# Designing an antibody Fv against a Hymenobacter S1 motif protein

The target is an S1 motif domain-containing protein from Hymenobacter.

Target sequence: MTTQLAREQLAQAYPCGTNVSGTVTITPQFGVFVQLDGFPDDVLALLEIVHIPNLNYQHYPNDFPIGARIEATVLGWTENSGQVRLTQLNHQNQLLVE

Starting Fv, numbered sequentially along each chain: VH: QVQLTESGPGLVAPSQSLSITCTVSGFLHTYDFDHWVRQPPGKGLEWLVVIPNDNYKTYNSALKSRLSISKDNSKSQVFLKMNSLQTDDTAMYYCARTFDMEYWGQGTTLTVSS VL: DIELTQSPATLSVTPGDSVSLSCRASQSISFVLHWYQQKSHESPRLLIKYASYSESGIPSRFSGSGSGTDFTLSINSVETEDFGMYFCQQGLKPPLTFGGGTKLEIK

Predicted structure:
Amino acid sequence: MTTQLAREQLAQAYPCGTNVSGTVTITPQFGVFVQLDGFPDDVLALLEIVHIPNLNYQHYPNDFPIGARIEATVLGWTENSGQVRLTQLNHQNQLLVE
Amino acid sequence: QVQLTESGPGLVAPSQSLSITCTVSGFLHTYDFDHWVRQPPGKGLEWLVVIPNDNYKTYNSALKSRLSISKDNSKSQVFLKMNSLQTDDTAMYYCARTFDMEYWGQGTTLTVSS
Amino acid sequence: DIELTQSPATLSVTPGDSVSLSCRASQSISFVLHWYQQKSHESPRLLIKYASYSESGIPSRFSGSGSGTDFTLSINSVETEDFGMYFCQQGLKPPLTFGGGTKLEIK
Repeated sequence: MTTQLAREQLAQAYPCGTNVSGTVTITPQFGVFVQLDGFPDDVLALLEIVHIPNLNYQHYPNDFPIGARIEATVLGWTENSGQVRLTQLNHQNQLLVE
Repeated sequence: QVQLTESGPGLVAPSQSLSITCTVSGFLHTYDFDHWVRQPPGKGLEWLVVIPNDNYKTYNSALKSRLSISKDNSKSQVFLKMNSLQTDDTAMYYCARTFDMEYWGQGTTLTVSS
Repeated sequence: DIELTQSPATLSVTPGDSVSLSCRASQSISFVLHWYQQKSHESPRLLIKYASYSESGIPSRFSGSGSGTDFTLSINSVETEDFGMYFCQQGLKPPLTFGGGTKLEIK
């Protein structure tokens, strides 16, 4: 289990806007969990379907098979540096908050 | 802080339609998942539907023919409509927010009775 | 639909006891299992998400474990405010489903 201090250090190193890469691990109906390169196995990273540009929802998750490589940007970290939230929206497609 | 408040009619006759509203305040961001979940008196929880901010909707297939969900982002409101109410639709109706259903409203009671 | 079976249905304990509540899924849900507490006349309160991650503000006496089909919520040294209903919920595949609940009550 990754310690709280280690999670806080990761959050400082990977703030909102950092580009990251990883591997698809599981695809719940509404989002893709990603094992980020160099991250501990117990630090969950989630790319929600609303953050995937041009997604064909009827075919999801066909474009995200387990083991596939993806690139994304850190949107933020949940409370207590628990989990990473990811986005694939760029500046032109971004409908993010303030 | 994020706060969710449900409002609805309370008492409705059988065969009528339900309309209930969830009002969300204390935004975290403009995109988020909104769910409706109901709980009959003394029973467990039944998930009904989810709507992300871009109007993608996934309904519990058992109830899909009677349910309709929509959002008005300018008012921070989520709307649930249910047609053809029967007495076994009597329940507490909750809205919940985020992918993990982290935030729940206080619920609004619907009683379906003659 | 993914069915969640909670056991026991009722658990009668004295404050200070340590307890474990079980949730079993009808097929693998990996780690996508959440635990909720619901006290009488209140909304559900998220305790543990993704099998083992505590929600902010949850007392450390609550912990979760398991993966695949078998999951456990543990309460170390039950306090009087802990009595109520406990539900598990799978978030992997629609329809999202809840277990039938375990009632934690005073002996």

All structures and binding outcomes here are computer predictions, not measurements.

## CDR-L1 and CDR-H1

Q: In step 1, could mutating VL Ser30 to Met boost the binder's affinity for the target?

A: No, it is predicted to reduce binding greatly. VL Ser30 only grazes target Ile26, and with Met the complex cannot be modelled reliably. A long hydrophobic side chain might seem a good partner for Ile, but there are no trustworthy contacts to show what goes amiss. The starting sequence remains the working design.

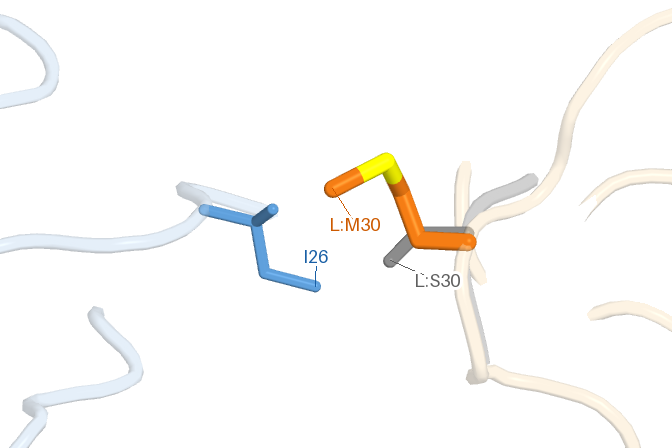
VL Ser30 to Met beside target Ile26, with the old side chain in gray, the new one in orange and the target in blue. In every panel, a dashed line is a polar contact in that particular model; the discussion ignores those that don't recur across predictions.

Q: If step 2 changes VL Ser30 to Thr, does the binder lose grip on the target?

A: Yes, its predicted grip loosens. The extra methyl group lets Thr rest against target Ile26, but VL Leu92 loses its own contact with that residue. The exchange may be a poor one, and Ser stays.

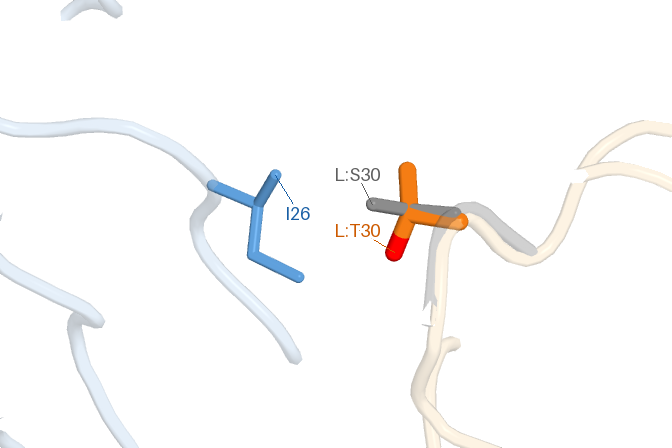
VL Ser30 to Thr beside target Ile26.

Q: Step 3 combines VH Tyr31 to Arg with VL Ser30 to Tyr. Is that a gain or a loss for binding?

A: A predicted gain, and both mutations enter the working design. VH Tyr31 lies against target Leu95, whereas Arg hydrogen-bonds to the backbone of target Val50 and Asn93 and leans on target Val50 and Leu89. Arg suits such a site because its tip can donate hydrogen bonds to carbonyls while its stem covers nonpolar groups. VL Tyr30 settles on target Ile26, which VL Leu92 again releases. Either mutation, or both, could supply the gain.

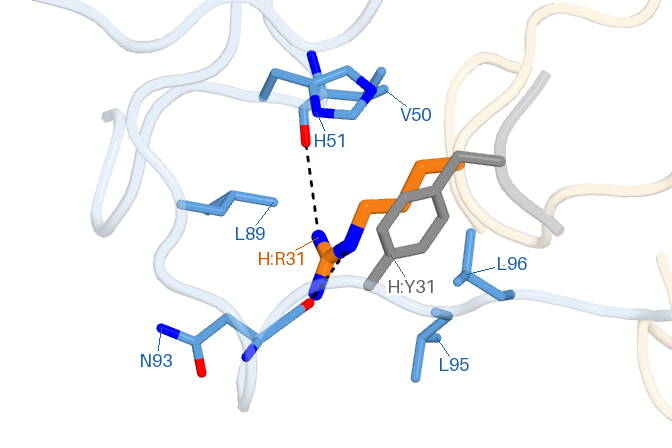
VH Tyr31 to Arg among target Val50, Leu89, Asn93 and Leu95.

## The CDR2 loops and the surroundings of target Phe30

Q: Step 4 mutates VH Tyr56 to Ser and VL Val32 to Gly. Is the target held more firmly than by the working design?

A: No, far less firmly in the prediction, and the pair is dropped. VH Tyr56 hydrogen-bonds to target Gln29 and covers target Phe30, Ile49 and Tyr57, while VL Val32 brushes target Ile26 and Pro28. The variant yields no dependable bound structure. Losing the ring may strip away useful surface, and Gly may loosen CDR-L1, but these effects cannot be separated.

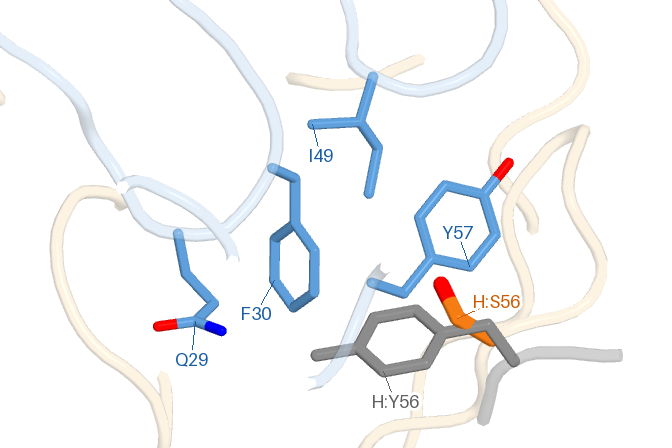
VH Tyr56 to Ser, overlaid on the earlier design's pose, with target Gln29, Phe30, Ile49 and Tyr57.

Q: Step 5 changes VL Tyr53 to Ile. Is the variant better, worse or tied?

A: Worse, by prediction, so Tyr stays. Here Tyr lies against target Gln83, and Ile touches both that residue and target Leu44, so these contacts do not explain the loss. One clue is that in the starting complex Tyr hydrogen-bonds to the backbone of target Asp42, which an Ile side chain cannot do.

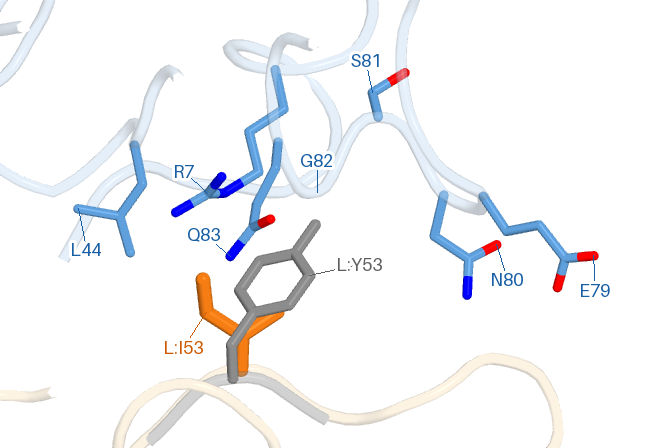
VL Tyr53 to Ile near target Leu44 and Gln83.

Q: Could step 6, VH Phe33 to Leu together with VL Pro94 to Val, strengthen binding?

A: Yes, binding is predicted to strengthen, and both mutations are carried forward. VH Phe33 contacts target Phe30, Glu48, Ile49 and Val50, of which Leu keeps only Phe30. VL Val94 meets target Gln29 and Phe30, as Pro does. Nearby, VH Phe99 gains target Pro28, VH Tyr56 and VH Thr58 leave target Phe30, and VH Asp32 comes close to the like-charged target Glu48.

These shifts offer no obvious reason for a gain. The smaller Leu or the less constrained Val may let the loops settle more comfortably, but neither is tested alone.

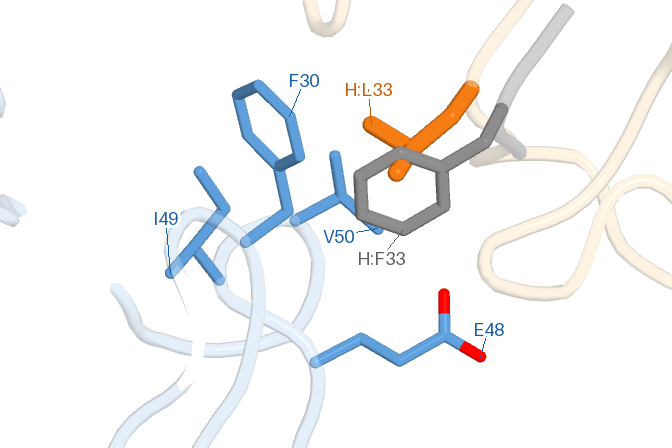
VH Phe33 to Leu with target Phe30, Glu48, Ile49 and Val50.

## The rim of the interface

Q: If step 7 mutates VH Thr30 to Arg, does the binder's grip slip?

A: No, its computed grip stays about the same. Thr has no lasting contact with the target, and Arg only skims target Val97 and Glu98, while VL Tyr53 loses target Gln83. Opposite charges that meet loosely at an exposed chain end probably contribute little. The mutation is not kept.

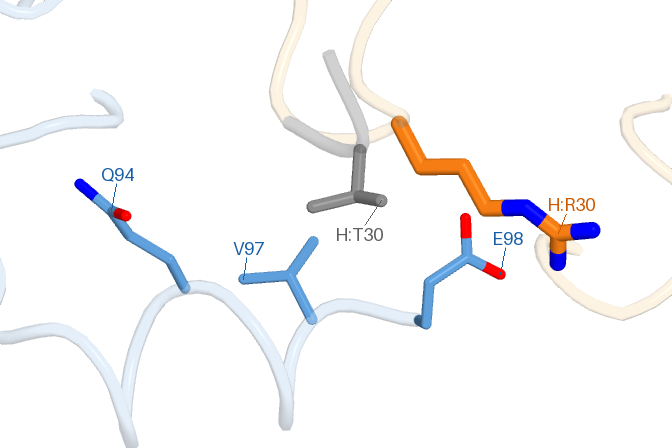
VH Thr30 to Arg near target Gln94, Val97 and Glu98.

Q: Would step 8, VH Tyr56 to Ser plus VL Ser54 to Ile, be a gain or a loss?

A: A loss in modelled binding, and neither is adopted. At VH position 56, both Tyr and Ser contact target Tyr57, though Ser offers much less surface to that ring. VL Ile54 gives up the faint touch that Ser makes with target Ser81, and VL Tyr53 loses target Gln83. Together with step 4, this suggests that VH Tyr56 is useful, although each step includes a second mutation.

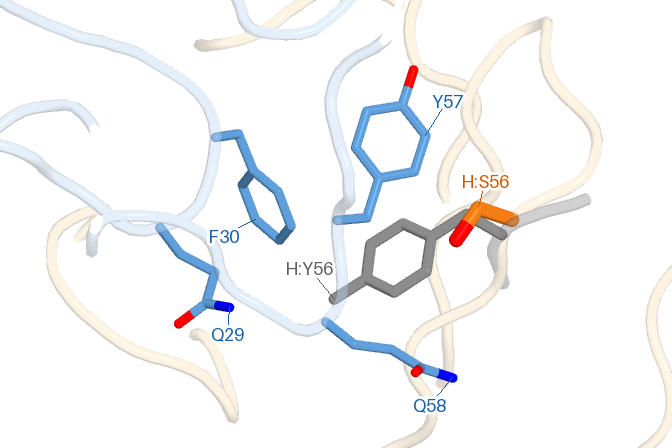
VH Tyr56 to Ser with target Gln29, Phe30, Tyr57 and Gln58.

## CDR-L2 and the CDR3 loops

Q: Does step 9, VL Tyr53 to Thr with VL Val94 to Leu, leave the target more firmly bound?

A: No, it is predicted to be much less firmly bound. VL Tyr53 hydrogen-bonds to the backbone of target Asp42 and lies across target Leu44 and Gln83, whereas the short Thr scarcely reaches Gln83. VL Leu94 keeps the contacts with target Gln29 and Phe30, and VH Pro52 gains target Tyr57. The lost reach of Tyr is a plausible cause, though Leu may contribute. Both mutations are discarded.

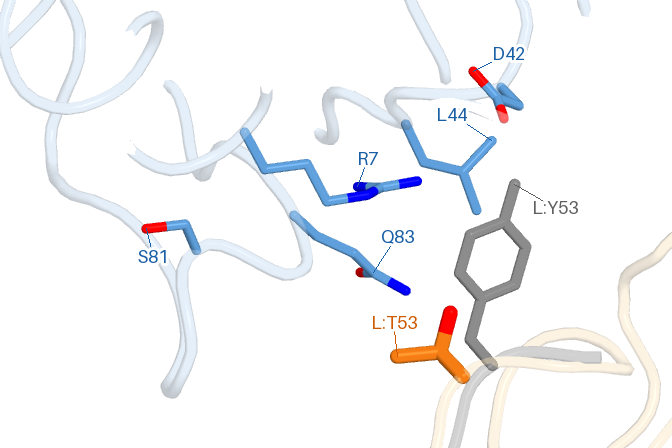
VL Tyr53 to Thr near target Asp42, Leu44 and Gln83.

Q: Step 10 pairs VH Phe99 to Trp with VL Tyr53 to Thr. Better, worse or a tie?

A: Far worse in predicted binding, so the working design stands. VH Phe99 nestles among target Pro28, Phe30, Gly31, Leu46 and Glu48. Trp meets only target Gln29 and Phe30, which suggests that its larger ring cannot occupy the same space. VL Thr53 hydrogen-bonds to target Gln83 but loses target Asp42 and Leu44. Either change could be costly.

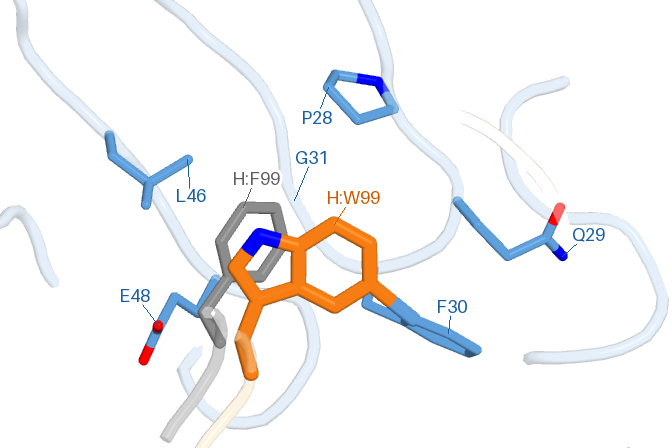
VH Phe99 to Trp among target Pro28, Gln29, Phe30, Gly31, Leu46 and Glu48.

Q: In step 11, could VL Leu92 to Met raise affinity?

A: Yes, predicted affinity rises, and Met joins the working design. Both residues rest on target Pro28 and form a backbone-to-backbone hydrogen bond with target Gln29. The new contact appears elsewhere, between VH Phe99 and target Phe33. Unbranched, flexible Met may allow a closer fit in this region. That mechanism is an inference, but the gain belongs to this mutation alone.

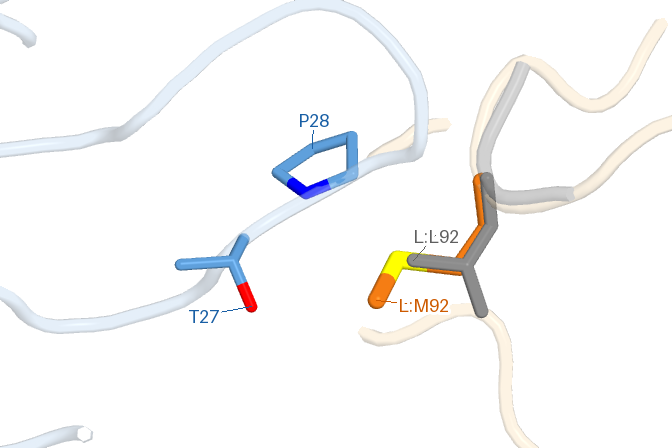
VL Leu92 to Met beside target Thr27 and Pro28.

## Outer positions of CDR-L2 and CDR-H1

Q: If step 12 changes VL Ser54 to Arg, does the hold on the target weaken?

A: No, the modelled hold is about the same. Neither residue makes a persistent contact with the target, so the added length and charge apparently find no partner. Ser is retained.

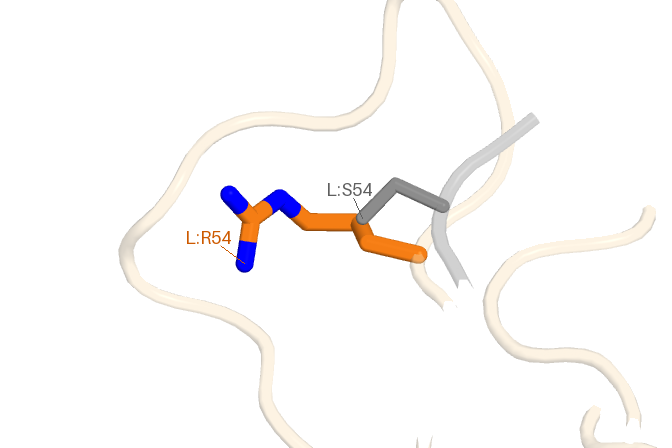
VL Ser54 to Arg, with no target residue near enough to draw.

Q: Is step 13, VH His29 to Leu, a gain or a loss for binding?

A: Neither, according to the prediction. His brushes target Leu96, and Leu brushes target Leu96 and Val97. Leu matches these nonpolar neighbours chemically, but such glancing contact probably buries too little surface to matter. His stays.

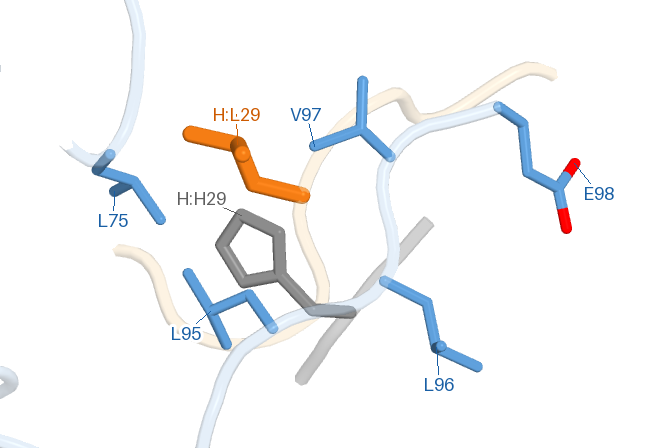
VH His29 to Leu near target Leu96 and Val97.

## Around target Leu44, Glu48 and Phe30

Q: Step 14 makes VL Tyr53 to Ile and VL Val94 to Leu. Does this bind the target more firmly than the working design does?

A: No, less firmly as computed, and both are set aside. Ile contacts target Gln83 but gives up the hydrogen bond to the target Asp42 backbone and the contact with target Leu44. VL Leu94 still meets target Gln29 and Phe30, and VH Pro52 gains target Tyr57. Since Ile alone is unfavorable in step 5, it may account for this loss too.

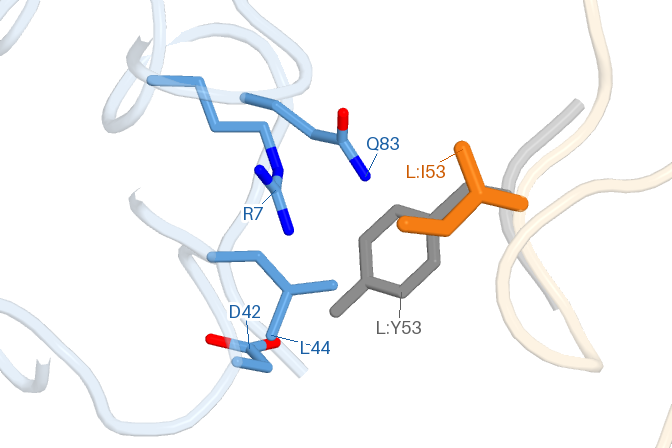
VL Tyr53 to Ile with target Asp42, Leu44 and Gln83.

Q: How should step 15, VH Phe99 to Thr with VL Tyr53 to Ile, be tagged: better, worse or tie?

A: A predicted tie, which leaves the working design unchanged. Thr trades the ring's broad coverage of target Pro28, Phe30, Gly31, Phe33 and Leu46 for a hydrogen bond to target Glu48, which both residues touch. VL Ile53 lies on target Gly82 and Gln83 instead of Asp42 and Leu44. Other contacts also shift, with VH Leu33 gaining target Val50 and VL Tyr50 losing target Leu44.

Given the earlier results with VL Ile53, something may be compensating. The new hydrogen bond is a candidate, but Thr is not tested alone.

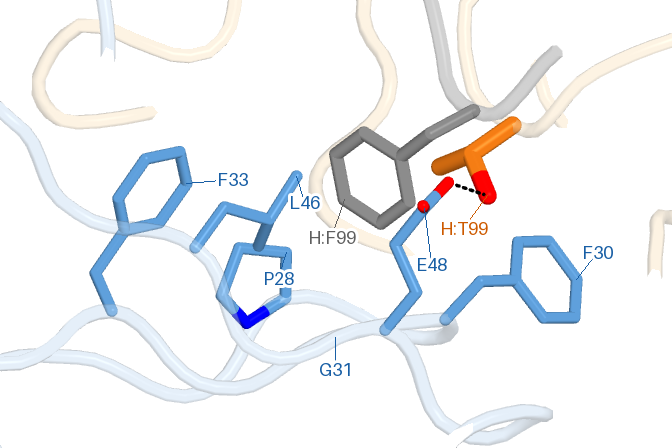
VH Phe99 to Thr among target Pro28, Phe30, Phe33, Leu46 and Glu48.

Q: Could step 16, VH Pro52 to Ile and VL Ser56 to Arg, boost binding?

A: No, binding is expected to stay level, and neither is kept. Ile extends Pro's contact with target Ile49 to target Phe30 and Tyr57. Arg still touches target Glu79, but loses Ser's hydrogen bond and forms no salt bridge. Among other shifts, VH Asp32 no longer sits close to target Glu48, and VH Phe99 loses target Pro28. The gains and losses may cancel.

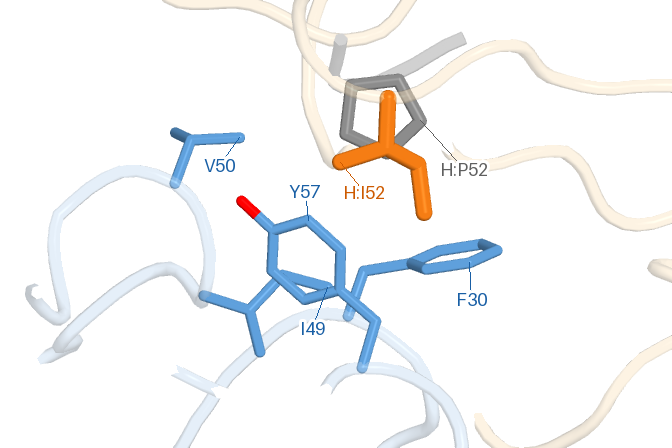
VH Pro52 to Ile with target Phe30, Ile49, Val50 and Tyr57.

Q: If step 17 mutates VH Thr58 to Leu and VL Val94 to Leu, does the binder lose grip?

A: Yes, its grip is predicted to loosen, so both are rejected. VH Leu58 turns a marginal touch on target Phe30 into a full contact, and VL Leu94 keeps target Gln29 and Phe30. VL Tyr53 gains target Met1 and VL Ser56 hydrogen-bonds to target Asn80, but VH Phe99 loses target Gly31. Enlarging both side chains may crowd target Phe30, although the contacts do not establish this.

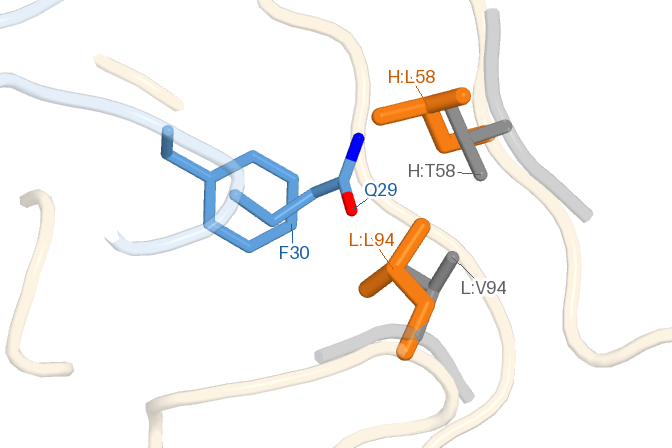
VL Val94 to Leu and VH Thr58 to Leu around target Gln29 and Phe30.

Q: Would step 18, VH Asp32 to Ile with VH Phe99 to Asn, bring a gain or a loss?

A: Neither one, as predicted binding is about level. Ile removes the negative charge near target Glu48 and just reaches target Val50. Asn keeps only faint contact with target Phe30, Leu46 and Glu48, while VH Leu33 gains target Val50 and VL Val32 gains target Pro28. Relief of charge repulsion may offset the missing ring. The pair is not carried forward.

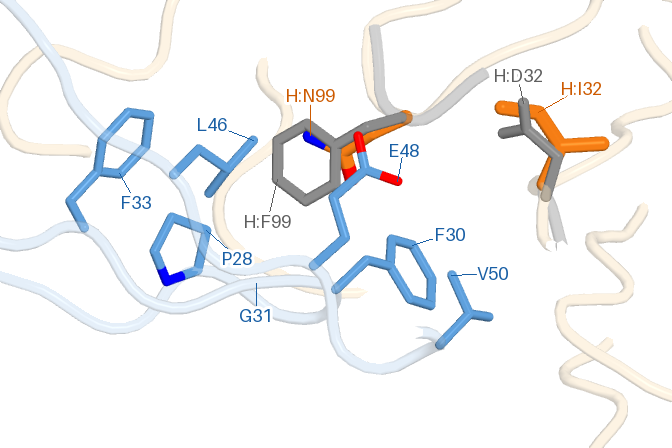
VH Phe99 to Asn and VH Asp32 to Ile with target Phe30, Leu46, Glu48 and Val50.

## The whole interface

The best design is the working design from step 11, which has a confidently modelled interface and is predicted to bind far better than the start. It carries VH Tyr31 to Arg, VH Phe33 to Leu, VL Ser30 to Tyr, VL Leu92 to Met and VL Pro94 to Val.

Final sequence: VH: QVQLTESGPGLVAPSQSLSITCTVSGFLHTRDLDHWVRQPPGKGLEWLVVIPNDNYKTYNSALKSRLSISKDNSKSQVFLKMNSLQTDDTAMYYCARTFDMEYWGQGTTLTVSS VL: DIELTQSPATLSVTPGDSVSLSCRASQSIYFVLHWYQQKSHESPRLLIKYASYSESGIPSRFSGSGSGTDFTLSINSVETEDFGMYFCQQGMKVPLTFGGGTKLEIK

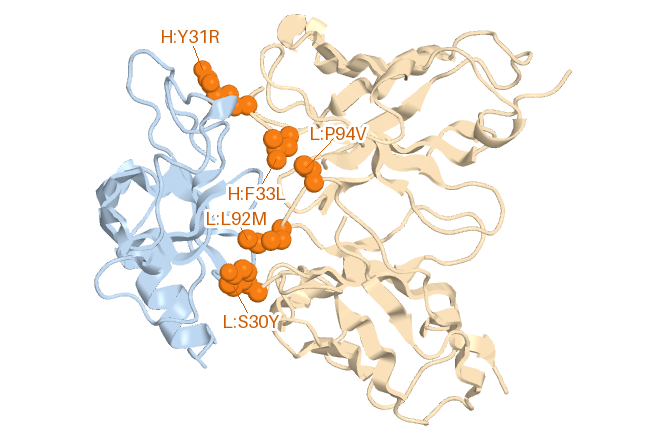
The final complex, with the target in pale blue, the binder in pale orange and the mutated side chains as orange spheres.

The predictions favor moderately sized nonpolar side chains around target Phe30, supplied by VH Leu33, VH Val50, VL Val94 and VL Leu96, with flexible VL Met92 on target Pro28. VH Phe99 spans this region, although Thr and Asn each tie when paired with another mutation. Aromatic VL Tyr30, VL Phe31 and VL Tyr50 cover the patch formed by target Ile26, Phe33 and Leu44.

They also favor side chains that combine packing with hydrogen bonding: VL Tyr53 at target Asp42 and Leu44, and VH Tyr56 at target Gln29 and Tyr57. Long VH Arg31 reaches target Val50 and Leu89, though its hydrogen bonds to the backbone do not appear in the final model. VH Asp100, never mutated, forms a salt bridge with target Arg85, and VL Ser56 hydrogen-bonds to target Glu79.

The predictions argue against Met or Thr at VL position 30 and Ile at VL position 53. On evidence from pairs only, they also disfavor VL Thr53, VL Gly32, VL Leu94, VH Ser56 and VH Trp99. Single mutations at VH His29, VH Thr30 and VL Ser54, which hardly reach the target, offer no predicted benefit.